# A minibinder against a bacterial NYN domain-containing protein

The target, a bacterial NYN domain-containing protein, has the sequence: MRDKETIAVFIDADNAPAQKIDKVLSELARYGVVNIRKAYGNWKNQNLKPWEDVLHEFAIQPIQQFDLTKGKNATDMALVIDVMDVLYTKDIDVICLVSSDCDFTPLVTRTLADGKFVIGFGERKAPLAFVNSWREKSTFSFC

The starting binder, 77 residues long, has the sequence: NIIEELERNIESLIAAIKDDPEAKKKAEEKLEELKANRGEGSIEALQELMVDVVQYIPADSFVMFVLTKNSLSIRLV

Computed backbone of the complex, before any changes:
């Protein structure tokens, strides 16, 4: 008998509200134990300053991205690589993604194909784009 | 039970609709119809209603979705 699901949380700090993370974690506690907590970003950016207390308070591991030219996908790539590594090297039941960026739809689809649960948090637009694709299967959506 | 959970989530989403009274009323009526006619296919119908309703909540709403291969749940956070 499985006692509780094990959860890994991956936060795209550039597209996630720091002030909502306490609610994210309290919602996740209903589903299981959060064993991995990582947030990705260039922490030298002043736009990420609200994360300073949140990372400490909630024991979230900051993953630094030193992208001087900051490609669109540099932070996304590091996050995706870590999710895939966790899927194959750790005993994790649930992948949680915190981002309002709909670019993670292929990662969600791939994780579900492995029989894992996905929990997502974001503003309506990003979750809605993935939900509509799931509902309509192959229908293209224009965000 | 999952049917009751889906119904509660839809109620919360409908309550969040602010700018479309007709969409809100239609969603309320559809939910009551599904509650009165629970049976085979209820989960799929509730999931479809949930997806329809989420389009009408405010755009900056912070949403949680829970997905498996065969199921979907959406709620406001």
């Amino acid at each position: 008998m499985r006692d509780k699901e094990t959860i890994a949380v991956f936060i795209d700090a550039d597209n996630a509200p720091a002030q909502k993370i306490d609610k994210v974690l309290s919602e996740l506690a209903r589903y299981g134990v959060v064993n991995i907590r990582k947030a990705y970003g260039n922490w030298k950016n002043q736009n990420l300053k609200p994360w300073e207390d949140v990372l400490h308070e909630f024991a979230i591991q900051p993953i630094q991205q030193f992208d001087l030219t900051k490609g669109k996908n540099a932070t996304d790539m590091a996050l995706v690589i870590d999710v895939m590594d966790v899927l194959y090297t750790k005993d994790i039941d649930v992948i949680c993604l915190v981002s309002s960026d709909c670019d993670f739809t292929p990662l969600v689809t791939r994780t579900l194909a492995d029989g894992k649960f996905v929990i997502g948090f974001g503003e309506r637009k990003a979750p809605l784009a993935f939900v509509n694709s799931w509902r309509e299967k192959s229908t293209f959506s224009f965000c | 039970n999952i049917i009751e959970e889906l119904e509660r989530n839809i109620e919360s989403l409908i309550a969040a609709i602010k700018d479309d009274p007709e969409a809100k009323k239609k969603a309320e009526e559809k939910l009551e119809e599904l509650k009165a006619n629970r049976g085979e296919g209820s989960i799929e119908a509730l999931q479809e209603l949930m997806v329809d309703v989420v389009q009408y909540i405010p755009a900056d709403s912070f949403v949680m979705f829970v997905l498996t291969k065969n199921s979907l749940s959406i709620r406001l956070v």

## The site

The site centres on a target strand running from Phe117 to Glu123. The binder's first strand pairs with it through backbone hydrogen bonds, extending the sheet. On one side lies a target helix bearing Lys20, Val24, Glu27 and Tyr31; on the other, a helical stretch from Arg124 to Arg135 faces the binder's third helix.

None of these binders has been made or assayed, so every structure and binding effect is a prediction. Each candidate is compared with the baseline, the best design up to that point, which is initially the starting binder.

## The paired strand and its surroundings

The first candidate has glutamine in place of Val54 and asparagine in place of Val63, and predicted binding is unchanged. Where Val54 only grazes the target, glutamine hydrogen-bonds to the backbone of target Arg124 and rests on Pro127. Asn63 keeps the main-chain bond to target Gly122, which needs no particular side chain. The added contacts bring no net gain, and the baseline stands.

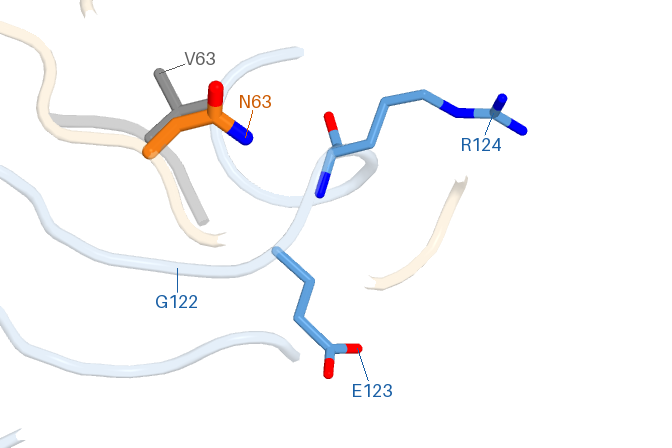
Asparagine (orange) in place of binder Val63 (gray), with target Gly122, Glu123 and Arg124 (blue). Dashes in these pictures mark polar contacts in a single prediction; the text follows the consensus of the predictions, so the two can differ.

Asparagine in place of Phe65, with proline in place of Val66, is predicted to be severely damaging. In the baseline, Phe65 bonds to the backbone of target Gly120 and covers Pro127 and Phe130, while Val66 lies against target Tyr31 and Ile119. The candidate has no reliably modelled position on the target. Proline lacks an amide hydrogen and fits poorly within strands, so it may disrupt the pairing, though asparagine could contribute.

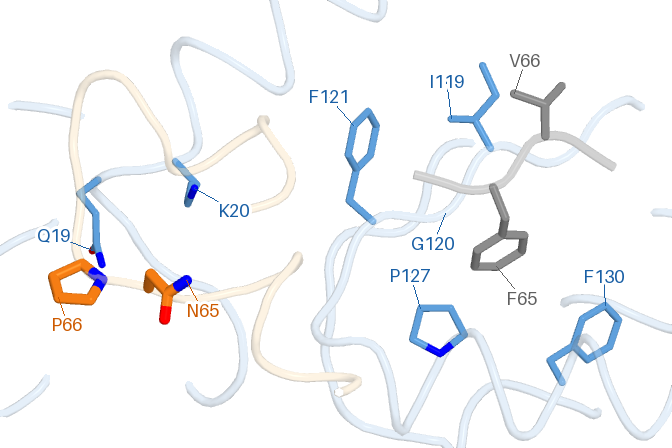
Asparagine and proline in place of Phe65 and Val66, overlaid on the baseline's pose near target Ile119, Gly120, Pro127 and Phe130.

With leucine in place of Glu5 and isoleucine in place of Thr68, predicted binding is reduced. Position 5 makes no steady target contact in either form, and isoleucine meets target Phe117 just as threonine does. The contacts leave the decline unexplained.

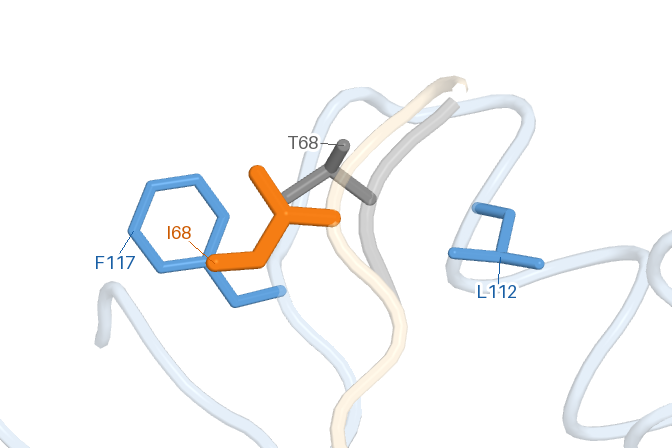
Isoleucine in place of Thr68, near target Leu112 and Phe117.

Glycine in place of Ser61 and glutamine in place of Phe65 are predicted to be tolerated. Both keep their backbone bonds, to target Arg124 and Gly120 respectively, and glutamine still lies against Pro127 and Phe130, suggesting that an aromatic ring is dispensable here. Binder Glu48 gains contact with target Trp134, while binder Val51 and Val77 lose target Arg135 and Phe121. The baseline is retained.

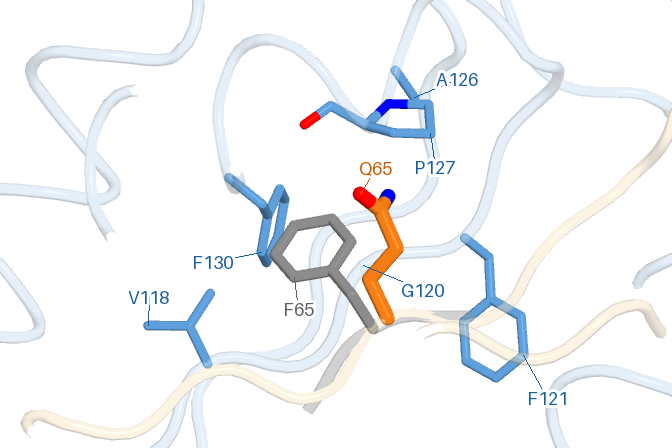
Glutamine in place of Phe65, beside target Gly120, Pro127 and Phe130.

Combining threonine in place of Gln55 with glutamine in place of Phe65 also leaves predicted binding, and the baseline, unchanged. The shorter threonine gives up a backbone hydrogen bond to target Arg124 and packing on Leu128. Gln65 touches target Phe130 and stays bonded to Gly120, which may be enough to hold the strand in register.

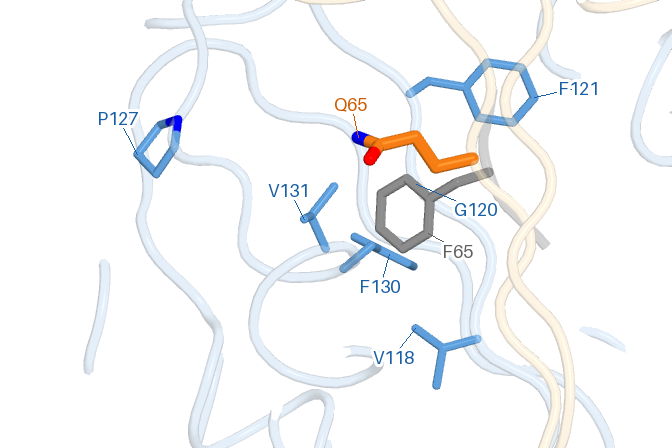
Glutamine in place of Phe65, with target Gly120, Phe130 and Val131.

Glycine in place of Ser61, now with leucine in place of Phe62, is predicted to be damaging. The phenylalanine spans target Pro17, Lys20, Val24, Phe121 and Gly122, whereas leucine no longer reaches Pro17 or Val24. Since Gly61 keeps its backbone bond and appears in a tolerated candidate, the loss of the broad ring is the likelier cause.

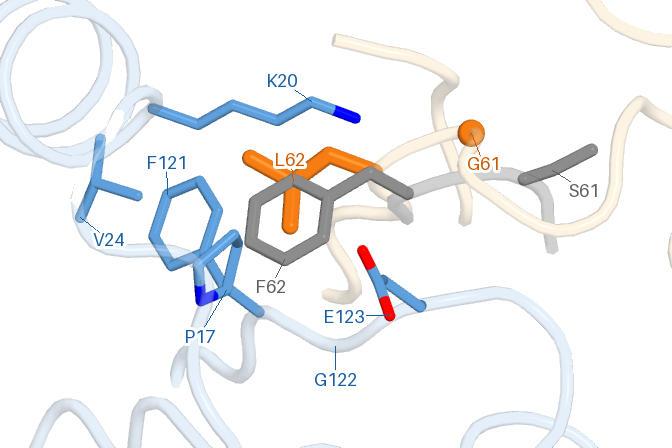
Leucine and glycine in place of Phe62 and Ser61, near target Pro17, Lys20, Val24 and Phe121.

Predicted binding is unchanged by valine in place of Glu5 and asparagine in place of Asp60. Position 5 still has no steady target contact, and position 60 only brushes target Glu123, perhaps too lightly for its charge to matter. Neither substitution is kept.

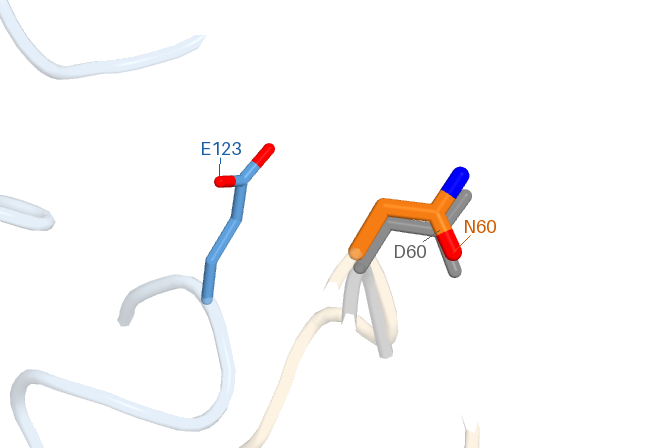
Asparagine in place of Asp60, near target Glu123.

Valine in place of Phe65, together with serine in place of Thr68, is predicted to be advantageous. Valine, a good strand former, preserves the contacts with target Gly120 and Pro127 and exchanges Phe130 for Val131. Serine stays against target Phe117 and adds a backbone hydrogen bond to Trp134. Either could account for the gain, and both enter the baseline.

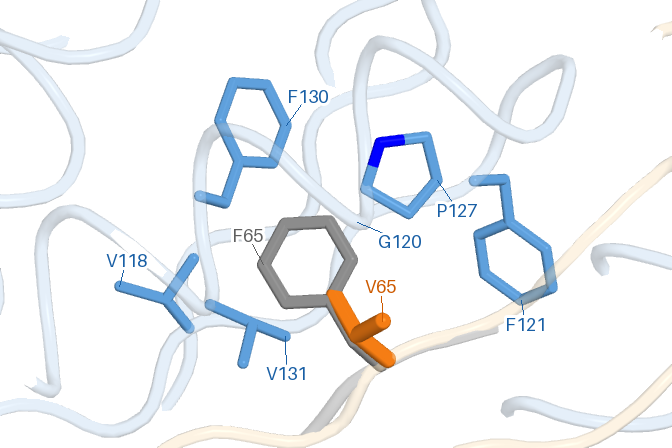
Valine in place of Phe65, among target Gly120, Pro127, Phe130 and Val131.

## The flank around target Glu27

With serine in place of Pro58 and aspartate in place of Val77, predicted binding is reduced. Position 58 barely meets target Arg124 in either form. Val77 packs against target Lys23 and Phe121; aspartate loses Phe121, shifts a backbone hydrogen bond from Lys20 to Lys23, and sits near the negatively charged Glu27. Repulsion is a plausible cause, although removing proline may also loosen the binder's loop.

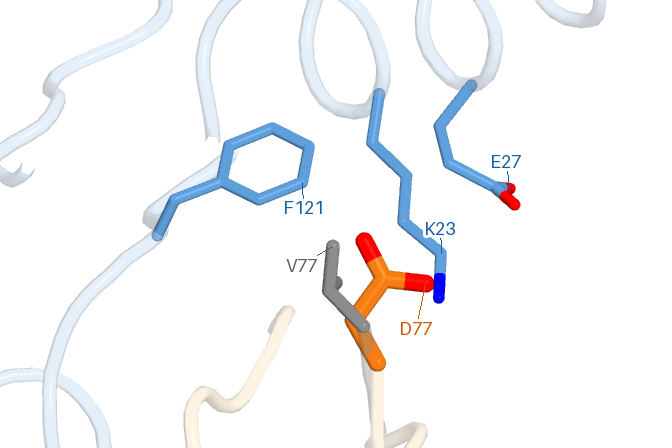
Aspartate in place of Val77, near target Lys23, Glu27 and Phe121.

Aspartate in place of Met64 and methionine in place of Ile74 are likewise predicted to be damaging. Met64 stretches across target Glu27, Tyr31, Ile119 and Phe121. Aspartate retains only the Phe121 packing and again brings a negative charge near Glu27. Met74 adds target Pro127 to its contact with Val131, while binder Val65 loses Val131. Stripping a largely hydrophobic patch of its cover probably explains much of the decline.

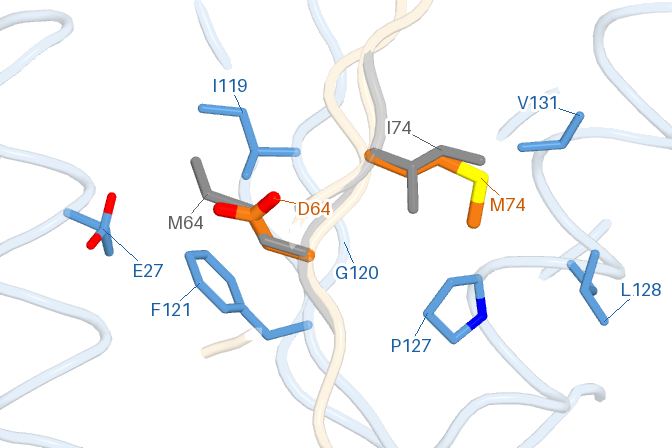
Aspartate and methionine in place of Met64 and Ile74, with target Glu27, Ile119, Phe121, Pro127 and Val131.

## The third helix, the strands and the periphery

Leucine in place of Val54 and methionine in place of Leu67 give improved predicted binding. The longer Leu54 reaches target Leu128. Methionine keeps Leu67's backbone bond to target Val118 and its packing on Leu112, Phe130 and Trp134, and also packs on Val108, Val118 and Val131. A flexible chain seems to fill this hydrophobic pocket more fully, though the substitutions are not tested separately. Binder Asp52 also recovers a salt bridge with target Arg135. This candidate becomes the baseline.

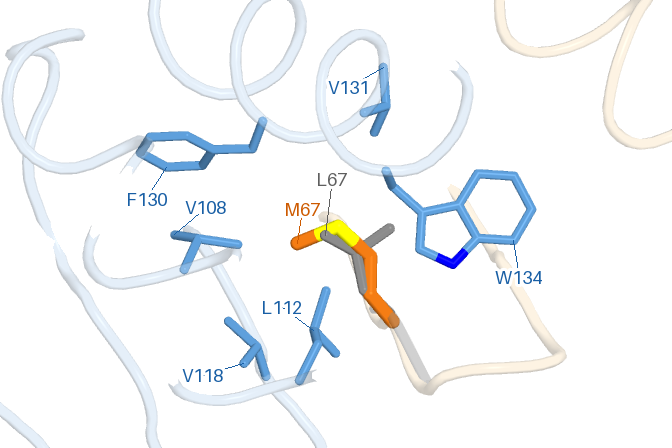
Methionine in place of Leu67, among target Val108, Leu112, Val118, Phe130, Val131 and Trp134.

With aspartate in place of Glu4 and glutamine in place of Met50, predicted binding is improved, and both are carried forward. Neither position touches the target steadily before or after, so the contacts offer no explanation.

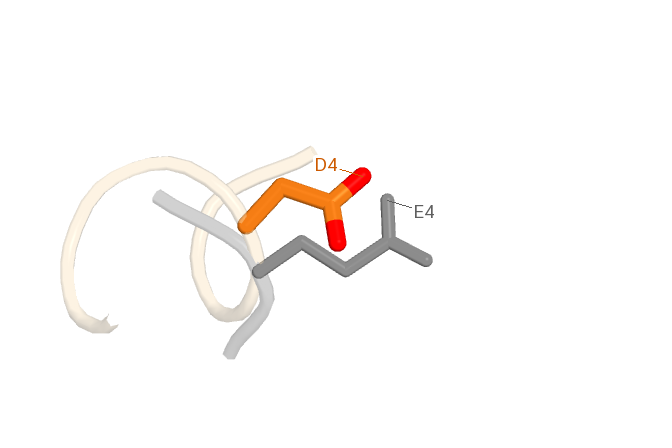
Aspartate in place of Glu4, with no target residue close enough to show.

Proline in place of Glu40 and methionine in place of Leu54 are predicted to be tolerated, leaving the baseline as it is. Position 40 lies in a loop without steady target contact. Methionine keeps target Leu128 and trades Arg124 for Pro127, apparently an even exchange of nonpolar packing.

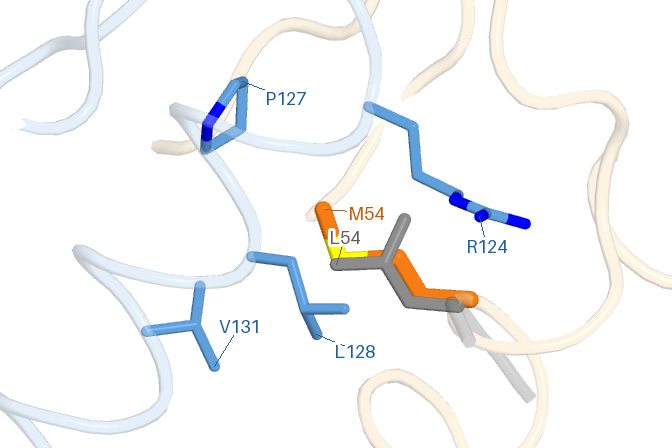
Methionine in place of Leu54, near target Arg124, Pro127 and Leu128.

Predicted binding is reduced by leucine in place of Val63 and asparagine in place of Val65. The backbone bonds persist and leucine adds contact with target Arg124, but asparagine loses Val131. Polarity alone is an unlikely explanation, given the earlier tolerance of Gln65. Replacing both β-branched valines may instead weaken the strand.

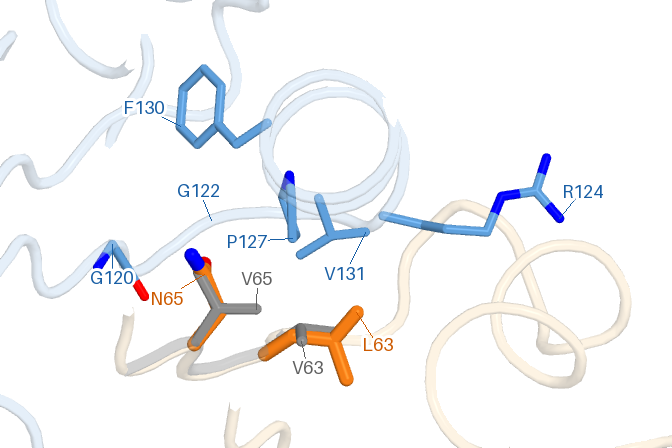
Leucine and asparagine in place of Val63 and Val65, along target Gly120, Gly122, Pro127 and Val131.

Tyrosine in place of Val51, with glutamine in place of Val77, leaves predicted binding unchanged. Tyrosine keeps target Val131 and Arg135, adds Leu128 and hydrogen-bonds to Asn132. The uncharged glutamine retains target Lys23 and Phe121 and also touches Glu27. The broader contact yields no net gain, and neither substitution is adopted.

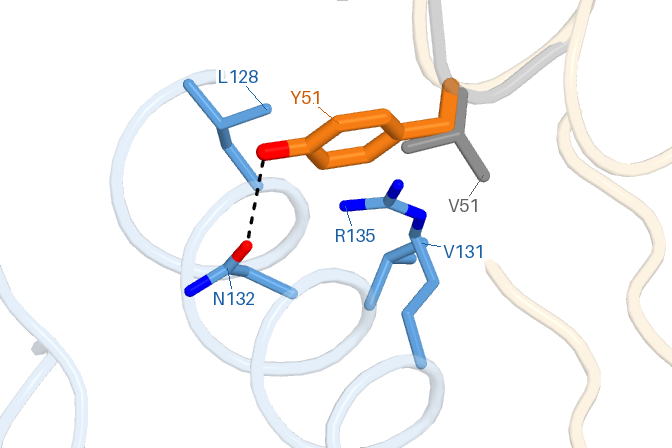
Tyrosine in place of Val51, beside target Leu128, Val131, Asn132 and Arg135.

Alanine in place of Met64 and tryptophan in place of Met67 are predicted to be severely damaging. Alanine is too short to reach target Glu27, Tyr31 and Ile119. Tryptophan keeps the backbone bond but packs only on target Leu112 and Trp134, suggesting that its rigid ring cannot enter the pocket as methionine does. Binder Ser68 also loses its bond to Trp134. Packing thus thins on both faces of the strand, and either substitution may dominate.

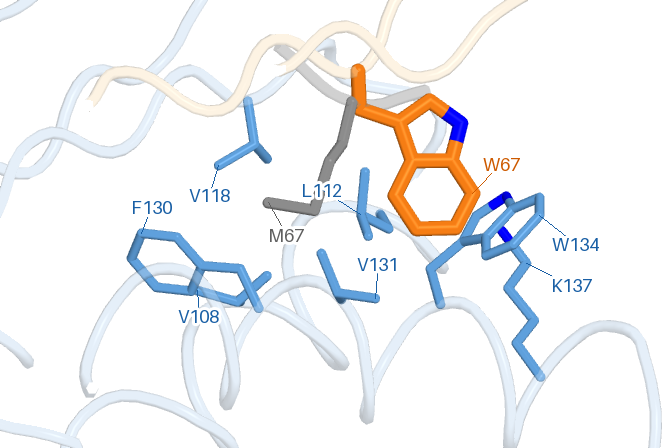
Tryptophan in place of Met67, near target Val108, Leu112, Phe130 and Trp134.

With aspartate in place of Glu48 and asparagine in place of Ser71, predicted binding is unchanged, and the baseline holds. The shorter acid preserves the salt bridge to target Arg135, while position 71 remains in only glancing contact with target Trp134.

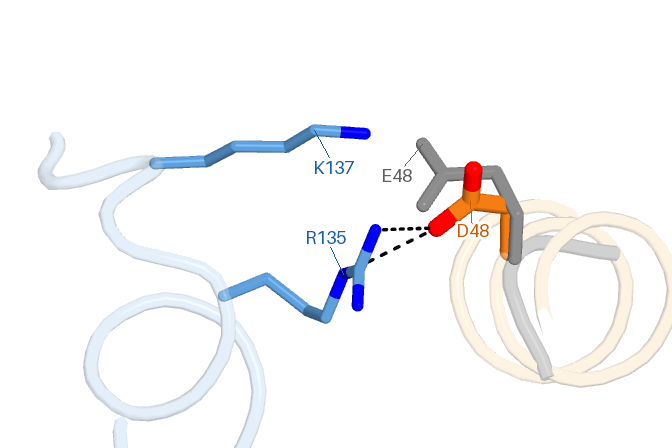
Aspartate in place of Glu48, near target Arg135 and Lys137.

## The assembled interface

The best design carries Asp4, Gln50, Leu54, Val65, Met67 and Ser68. Its predicted binding is greatly improved over the start, and its interface is modelled with confidence.

Its sequence is: NIIDELERNIESLIAAIKDDPEAKKKAEEKLEELKANRGEGSIEALQELQVDVLQYIPADSFVMVVMSKNSLSIRLV

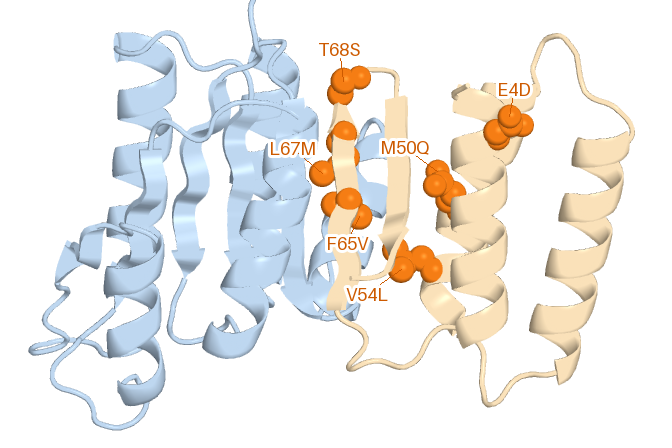
The final complex, with the target pale blue, the binder pale orange and the substituted side chains as orange spheres.

The predictions favor a regular binder strand whose backbone pairs with target Val118, Gly120 and Gly122. Along it, they favor an aromatic ring at binder position 62, long and flexible hydrophobic chains at 64 and 67, and valines at 63, 65 and 66, followed by serine at 68. The third helix is suited by leucine or methionine at 54, against target Leu128, and by acids at 48 and 52, facing target Arg135, while position 51 accommodates varied bulk.

Because the substitutions come in pairs, these preferences remain inferences. The predictions argue against proline within the paired strand, asparagine at 65, smaller side chains at 62 or 64, tryptophan at 67, and negative charge at 64 or 77, beside target Glu27.